Interviewer: The target is a DUF1018 domain-containing protein.

Target sequence: MKKETTIKPHQIRILQTLLGKRFKDREARLHFVCSFIGRELPSTKNLTEDEFFALAQHLGYHFEMHAYFDAQNKQHLKLLSLCHELGWRDQANPKYADITRLGKWFCSSKNPFKKSLQNLTPSEVGKVNSIFQKMNEQRYERK

Starting minibinder: SRRKRLIVRIAVVFILANPKYSKEEKEEIRRRFGEDGSRGVSSPEEIEEAIKVLEKLAPKQIKQLRKRLKQ

Predicted complex (target, then binder):
Amino acid sequence: MKKETTIKPHQIRILQTLLGKRFKDREARLHFVCSFIGRELPSTKNLTEDEFFALAQHLGYHFEMHAYFDAQNKQHLKLLSLCHELGWRDQANPKYADITRLGKWFCSSKNPFKKSLQNLTPSEVGKVNSIFQKMNEQRYERK
Amino acid sequence: SRRKRLIVRIAVVFILANPKYSKEEKEEIRRRFGEDGSRGVSSPEEIEEAIKVLEKLAPKQIKQLRKRLKQ
């Protein structure tokens, strides 16, 4: 059974800003969204999180902003290394981590702190690193 | 009609926002229809031609819009 997570308030705000730049009227915004996802909705509040990511990506949202990092911060560098080990690698330069995908993770409901990387405390970054260590362990178990 | 012009507006935004379309394709769409799909849609004939052009680039999106707007 597939788990469907409902769009979160901060994701709604992002999407409404993106749509508002392109359409002044609610009717056009809703028609755009419903035709894009292929189903009827009374409101953007009824979107799934996955539908939000697809819409926002299509509309050119820069998810990498949520994963901007401090190159002098050893905890941030560890996180990038963990992402790289998971296979989250930049398509243009595979020796670097995919910061867009990491940014999506920080924007997602899976982020327990609801903050971008550069706004986390050292304790919070440590907990994120533990989550990514567990993800790496689980990936190896599936092989 | 109002609904057909709305289809044009939505399809133009869909194409211009999506990185899968080339710079050349987007520049042609901007030239013909503007950033918001308001240009080149003054008559029923121009609207039908616009939809035909946009359908070549985004056939699935046009299909969904026609269904949703009953056009």
């Amino acid at each position: 059974m597939k788990k469907e997570t409902t769009i979160k308030p901060h994701q709604i705000r992002i999407l409404q800003t993106l749509l508002g730049k392109r359409f002044k009227d609610r009717e056009a915004r809703l028609h755009f969204v419903c035709s894009f996802i292929g189903r009827e909705l009374p409101s953007t509040k009824n979107l799934t999180e996955d539908e939000f990511f697809a819409l926002a990506q299509h509309l050119g949202y820069h998810f990498e902003m949520h994963a901007y990092f401090d190159a002098q911060n050893k905890q941030h560098l560890k996180l990038l290394s963990l992402c790289h080990e998971l296979g989250w690698r930049d398509q243009a330069n595979p020796k670097y981590a995919d910061i867009t995908r990491l940014g999506k993770w920080f924007c997602s409901s899976k982020n327990p702190f609801k903050k971008s990387l550069q706004n986390l405390t050292p304790s919070e970054v440590g907990k994120v690193n533990s989550i990514f260590q567990k993800m790496n362990e689980q990936r190896y178990e599936r092989k | 009609s109002r609904r057909k012009r709305l289809i044009v507006r939505i399809a133009v935004v869909f194409i211009l926002a999506n990185p899968k379309y080339s710079k050349e394709e987007k520049e042609e769409i901007r030239r013909r229809f503007g950033e918001d799909g308001s240009r080149g849609v003054s008559s029923p004939e121009e609207i039908e031609e616009a939809i035909k052009v946009l359908e070549k680039l985004a056939p699935k999106q046009i299909k969904q819009l026609r269904k949703r707007l009953k056009q």

Designer: All structures and binding effects here are computed predictions, not laboratory measurements.

Interviewer: The first step is L6I, in the binder's first helix, where Leu6 rests against the target's Ala28 and His31. Would this swap hurt how the binder sticks?

Designer: Yes, it's predicted to hurt. Isoleucine loses Ala28 and only grazes His31, perhaps because it branches closer to the backbone. The parent sequence, meaning the best design so far, stays unchanged unless a step improves on it.

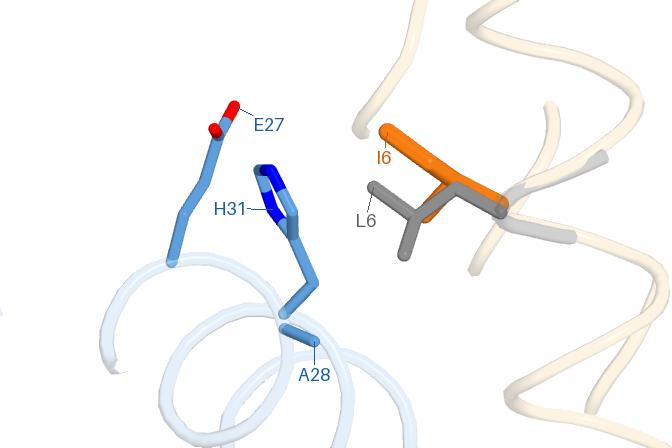
L6I near target Ala28 and His31, with the old side chain gray, the new one orange and target residues blue. Here and below, any dashes link polar atoms that lie close in one sampled model; the text follows the consensus of the predictions, so the two can differ.

Interviewer: In helix 4, binder Gln64 touches target Ser35, while Arg68 hydrogen-bonds to target His31, touches Cys34 and forms a salt bridge with Glu40. I claim Q64P with R68Y binds better. Agree or disagree?

Designer: Disagree; it's predicted to bind far worse, and no reliable complex emerges. Proline may disrupt the helix, but the swaps' effects can't be separated.

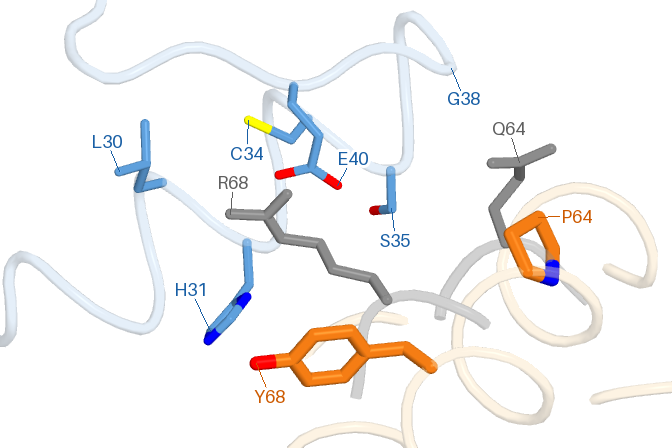
Q64P and R68Y overlaid on the parent's pose, near target His31, Ser35 and Glu40.

Interviewer: R68W alone replaces that arginine and its salt bridge. Does it raise, lower or preserve binding?

Designer: It lowers predicted binding. Tryptophan lies against target Cys34, Ser35 and loop residues Gly38 to Glu40, but misses His31. Binder Leu6 also loses its packing on His31, as do Gln61 and Gln64 on Ser35, suggesting the bulky ring shifts the fit.

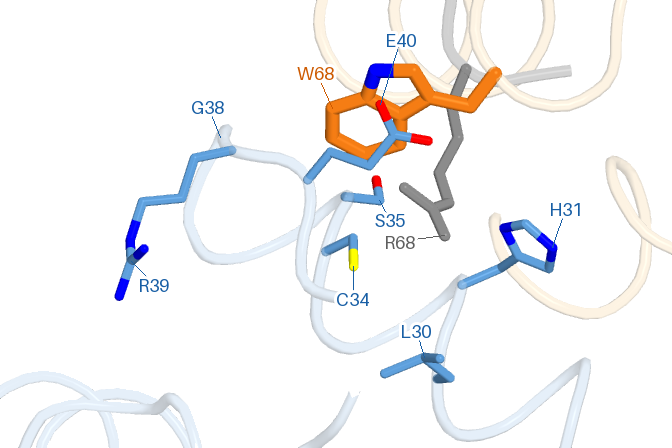
R68W beside target His31, Cys34, Ser35 and Glu40.

Interviewer: R68K keeps the positive charge that pairs with target Glu40. Is it predicted to strengthen or weaken binding?

Designer: To weaken it greatly, leaving the binder's placement uncertain. Charge alone seems insufficient; lysine may lack the packing surface that arginine offers.

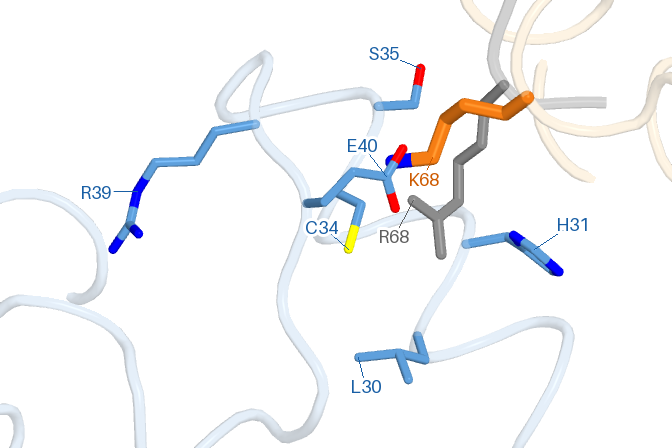
R68K near target His31, Cys34 and Glu40.

Interviewer: Binder Phe14, in helix 1, sits against target Phe36 and His58, with a backbone hydrogen bond to the latter. Should F14W count as a gain in binding?

Designer: No, it's a predicted loss. Tryptophan trades those contacts for target Phe32, and binder Gln61 stops packing against target Ser35. The larger ring probably doesn't fit where phenylalanine does.

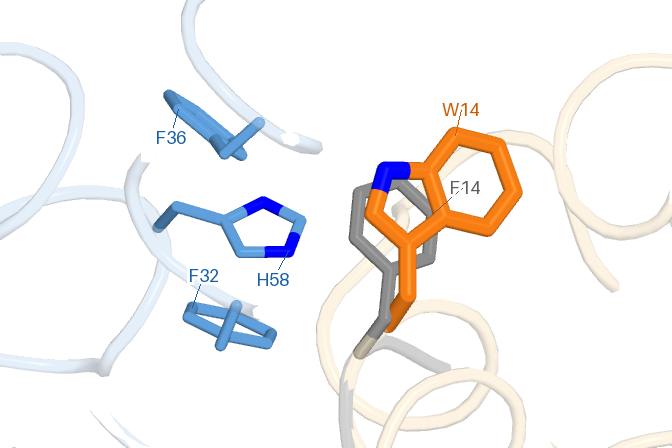
F14W among target Phe32, Phe36 and His58.

Interviewer: Binder Asn18, in a loop, hydrogen-bonds to target His58, and Leu65, in helix 4, touches target Ser35. Would N18E with L65M hurt?

Designer: Yes, they're expected to hurt badly, although both new residues keep those contacts. Binder Ala17 and Gln61 lose packing against target Leu59 and Ser35 respectively, while binder Arg9 gains target Phe23. These small shifts don't readily explain so large a drop.

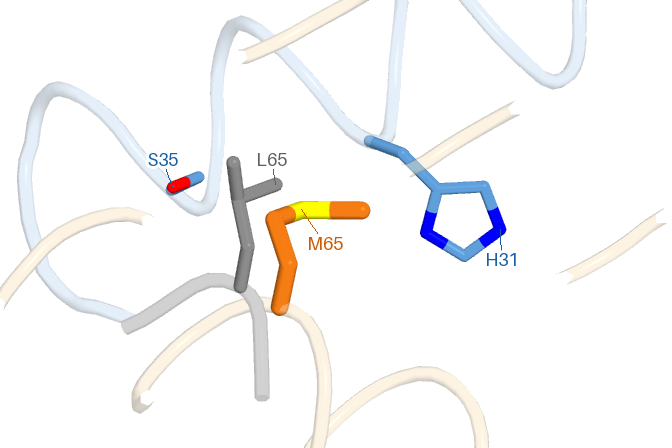
L65M beside target His31 and Ser35.

Interviewer: L6F and Q64E change the binder's contacts with target Ala28 and His31, and with Ser35. Suppose I call this a better binder. Do you agree?

Designer: I disagree; modelled binding is much worse, without a dependable bound structure. Phenylalanine could crowd the target helix, or the added negative charge could be unwelcome.

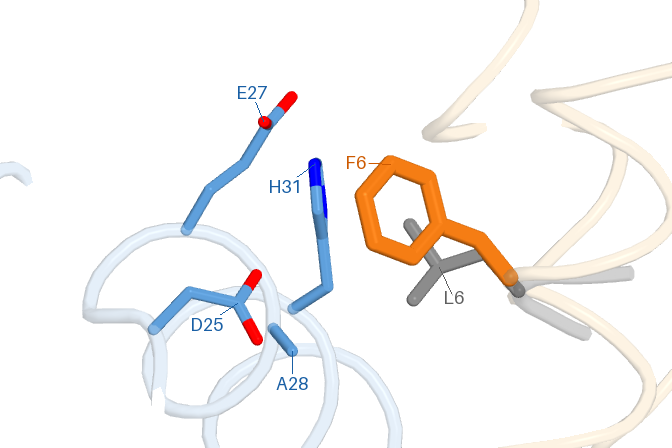
L6F near target Glu27, Ala28 and His31.

Interviewer: Binder Arg9, in helix 1, forms a salt bridge with Asp25 in a target loop. Does R9G raise, lower or preserve binding?

Designer: It sharply lowers predicted binding, and no clear docking position remains. Glycine removes the charged side chain and probably loosens the helix too.

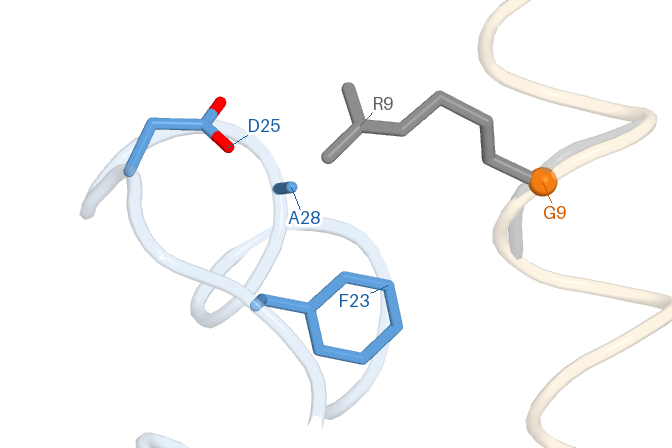
R9G overlaid on the parent's pose, near target Phe23 and Asp25.

Interviewer: Binder Val13, in helix 1, touches target Arg22 and Phe23, while Gln61, in helix 4, hydrogen-bonds to target Ser35. Should V13A with Q61G strengthen or weaken binding?

Designer: They're predicted to weaken it severely, with no trustworthy arrangement of the complex. Both trim away contacting atoms, so either could be responsible.

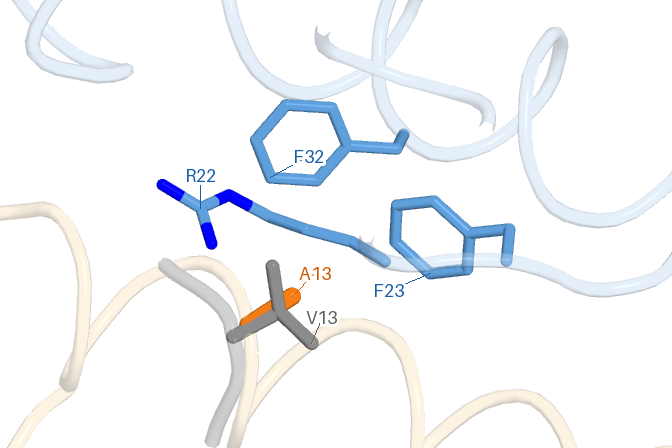
V13A beside target Arg22, Phe23 and Phe32.

Interviewer: Early in helix 1, binder Arg2 pairs with target Glu27. Is R2W a gain-of-binding variant?

Designer: No, it loses binding in the prediction. Tryptophan finds no lasting contact, so the missing salt bridge is the likely cost.

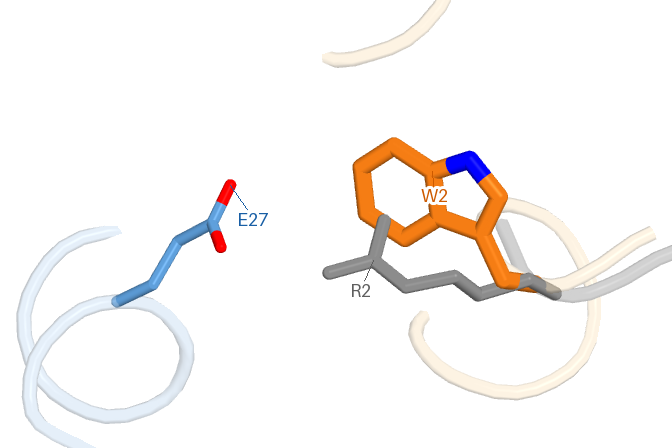
R2W near target Glu27.

Interviewer: Would F14N hurt, replacing the binder's ring against target Phe36 and His58?

Designer: Yes, the predicted damage is large, and the binder can't be placed with confidence. Small, polar asparagine presumably can't cover that aromatic patch.

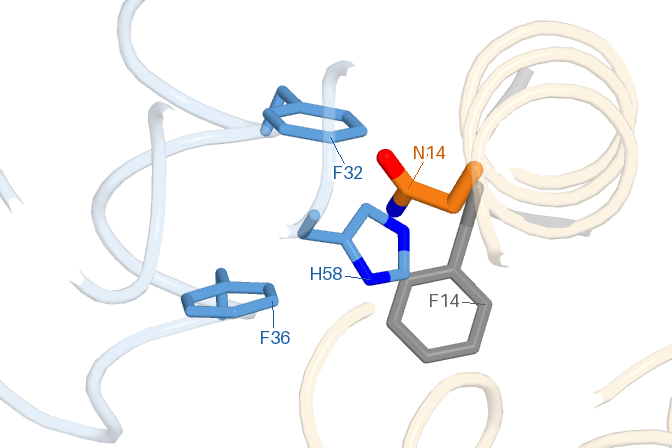
F14N overlaid on the parent's pose, among target Phe32, Phe36 and His58.

Interviewer: Binder Leu69, in helix 4, leans on target His31. My claim is that L69Q binds better. Agree or disagree?

Designer: Disagree; computed binding is far worse, with no convincing complex. This side of His31 seems to need a nonpolar partner.

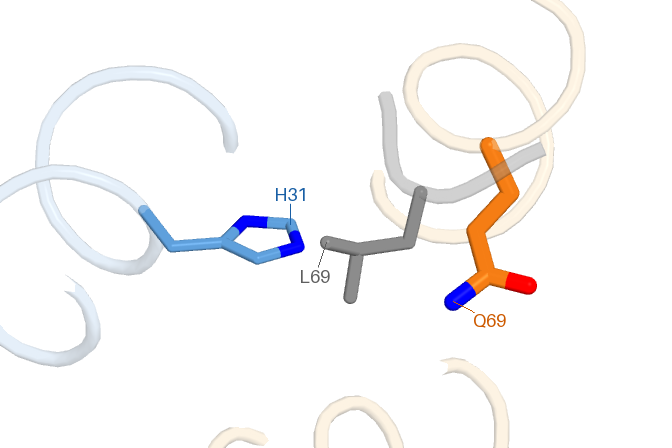
L69Q beside target His31.

Interviewer: R68I replaces the binder arginine that meets target His31, Cys34 and Glu40. Does binding rise, fall or hold?

Designer: It's predicted to rise, so R68I enters the parent sequence. Isoleucine gives up the hydrogen bond and salt bridge, yet packs against all those residues and target Ser35. Compact nonpolar packing that retains His31 apparently matters more here than charge.

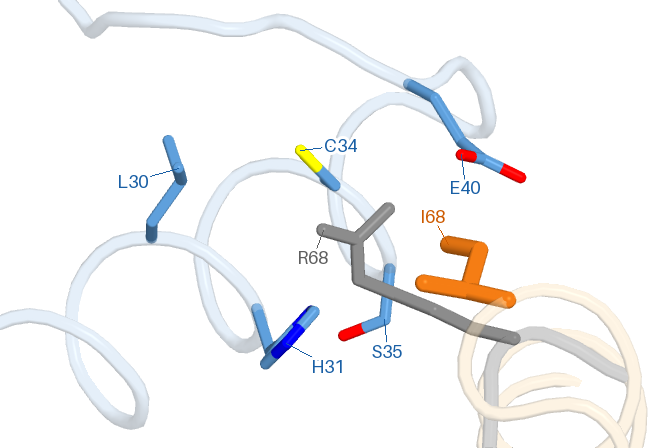
R68I near target His31, Cys34, Ser35 and Glu40.

Interviewer: On that new parent, R9K changes the binder's salt-bridge partner for target Asp25. Is binding predicted to strengthen or weaken?

Designer: To weaken greatly. Lysine loses the bridge and merely brushes target Phe23, while binder Val13 loses contact with target Phe32. Arginine's reach and forked tip probably matter.

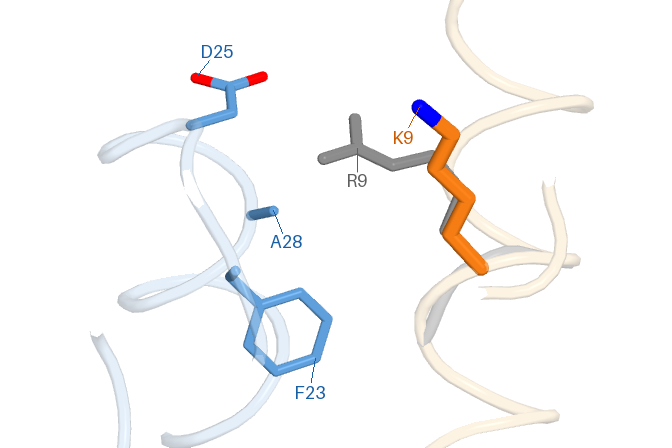
R9K near target Phe23 and Asp25.

Interviewer: Binder Leu65 rests on target Ser35. Should L65Q be considered a gain?

Designer: Yes, it's a predicted gain, and it joins R68I in the parent sequence. Glutamine packs against target His31 and hydrogen-bonds to it, possibly replacing the bond binder Arg68 once supplied. Binder Ile10 also gains contact with target Ala28, and binder Ile68 with target Arg39.

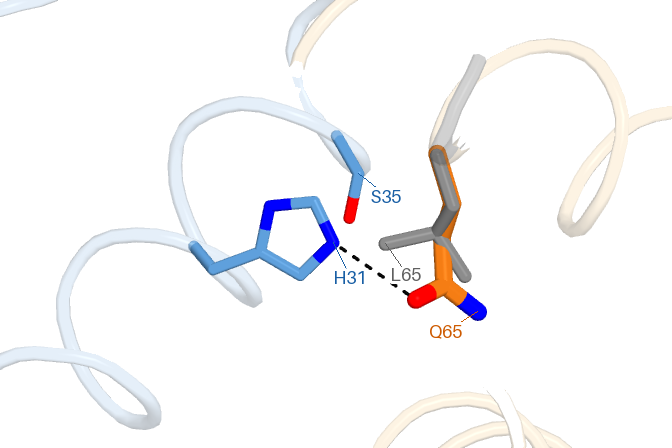
L65Q beside target His31 and Ser35.

Interviewer: Binder Leu6 now touches target Glu27, Ala28 and His31, and binder Gln65 has that hydrogen bond. Would L6K with Q65H hurt?

Designer: Yes, heavily, according to the prediction, which settles on no clear binding mode. Lysine may spoil the nonpolar packing, or histidine may miss glutamine's bonding geometry.

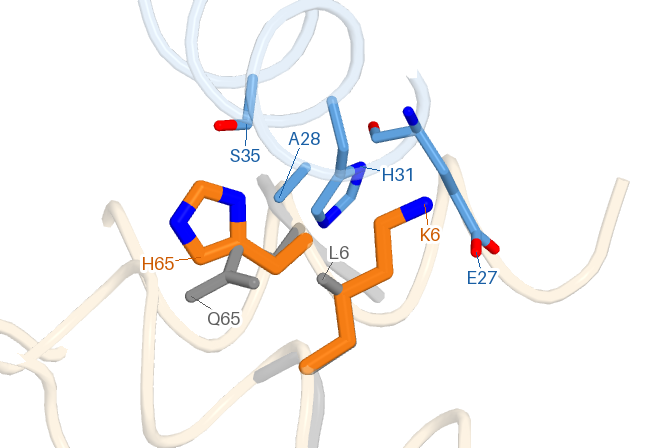
L6K and Q65H overlaid on the parent's pose, near target Glu27, Ala28, His31 and Ser35.

Interviewer: Binder Val13 nestles against target Arg22, Phe23 and Phe32, and binder Asn18 touches target His58. I propose that V13E with N18L binds better. Agreed?

Designer: No, it's expected to bind much worse, and its position is unresolved. Burying a charge beside two phenylalanines is a plausible cause, though N18L may contribute.

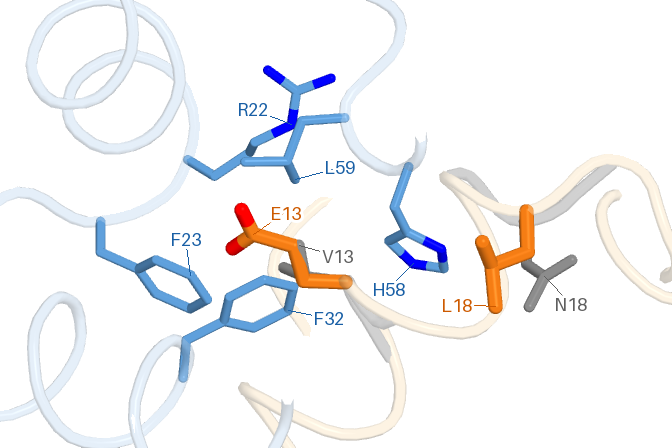
V13E and N18L overlaid on the parent's pose, near target Arg22, Phe23, Phe32 and His58.

Interviewer: Binder Ala17, ending helix 1, and Asn18 both touch target His58. Does A17S with N18S raise, lower or preserve binding?

Designer: It raises predicted binding, and both swaps enter the parent sequence. Ser17 contacts target His58 and Leu59, while Ser18 only skims His58. Small polar residues may help the helix end settle, but neither swap can take the credit alone.

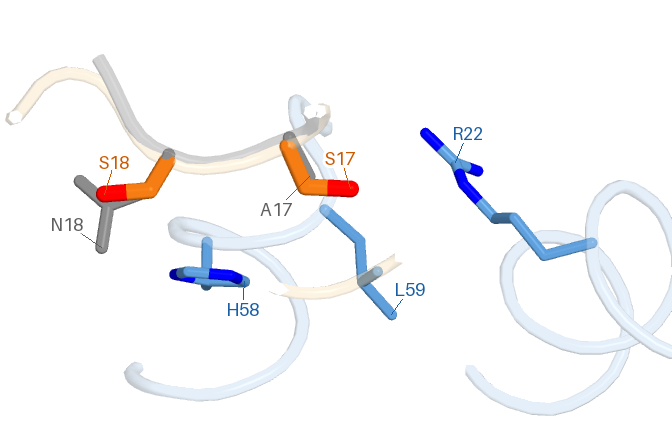
A17S and N18S near target His58 and Leu59.

Interviewer: Binder Val13 still meets target Arg22, Phe23 and Phe32, while binder Gln65 bonds to target His31 and touches Ser35. Would V13R with Q65R strengthen or weaken binding?

Designer: They're predicted to weaken it drastically, giving no credible bound arrangement. Either long, charged side chain could crowd the interface, and target Arg22 might repel binder Arg13.

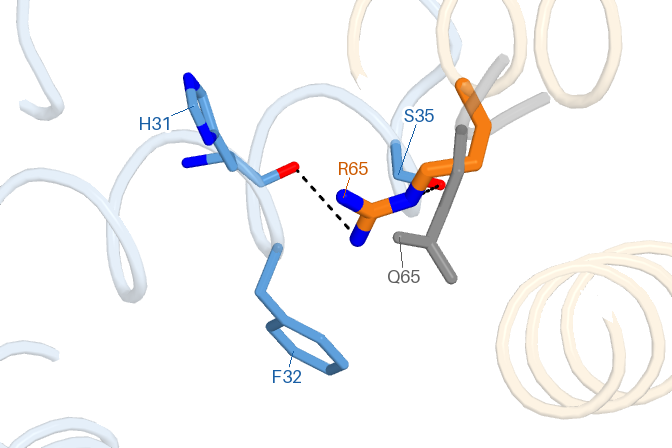
Q65R near target His31, Phe32 and Ser35.

Interviewer: Which design is best overall?

Designer: The one carrying A17S, N18S, L65Q and R68I. Its predicted binding is far better than the starting design's, and its interface is modelled with confidence.

Final sequence: SRRKRLIVRIAVVFILSSPKYSKEEKEEIRRRFGEDGSRGVSSPEEIEEAIKVLEKLAPKQIKQQRKILKQ

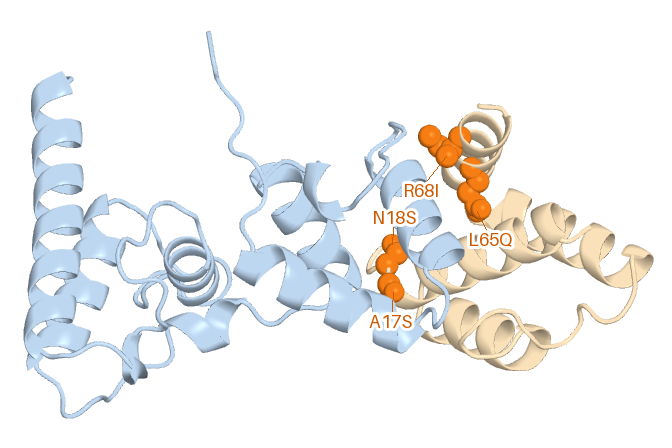
The final complex, with the target pale blue, the binder pale orange and side chains changed from the start as orange spheres.

Interviewer: What does this target want from a binder?

Designer: The predictions favor a nonpolar face on binder helix 1, with Leu6, Ile10, Val13 and Phe14 covering target Phe23, Ala28, His31, Phe32, Phe36 and His58. Alongside it, binder Arg2 and Arg9 pair with target Glu27 and Asp25. Serines at binder positions 17 and 18 are favored as a pair near target His58 and Leu59.

On helix 4, they favor surrounding target His31 with a hydrogen-bonding Gln65 and nonpolar Ile68 and Leu69, while binder Gln61 and Gln64 meet target Ser35.

They disfavor tryptophan at binder positions 2, 14 and 68, asparagine at 14, glutamine at 69 and glycine at 9. Charge at 6 or 13 and proline at 64 also look risky, though that evidence comes only from paired swaps. Even the conservative L6I, R9K and R68K lower predicted binding, so side-chain shape appears to matter as well as chemical class.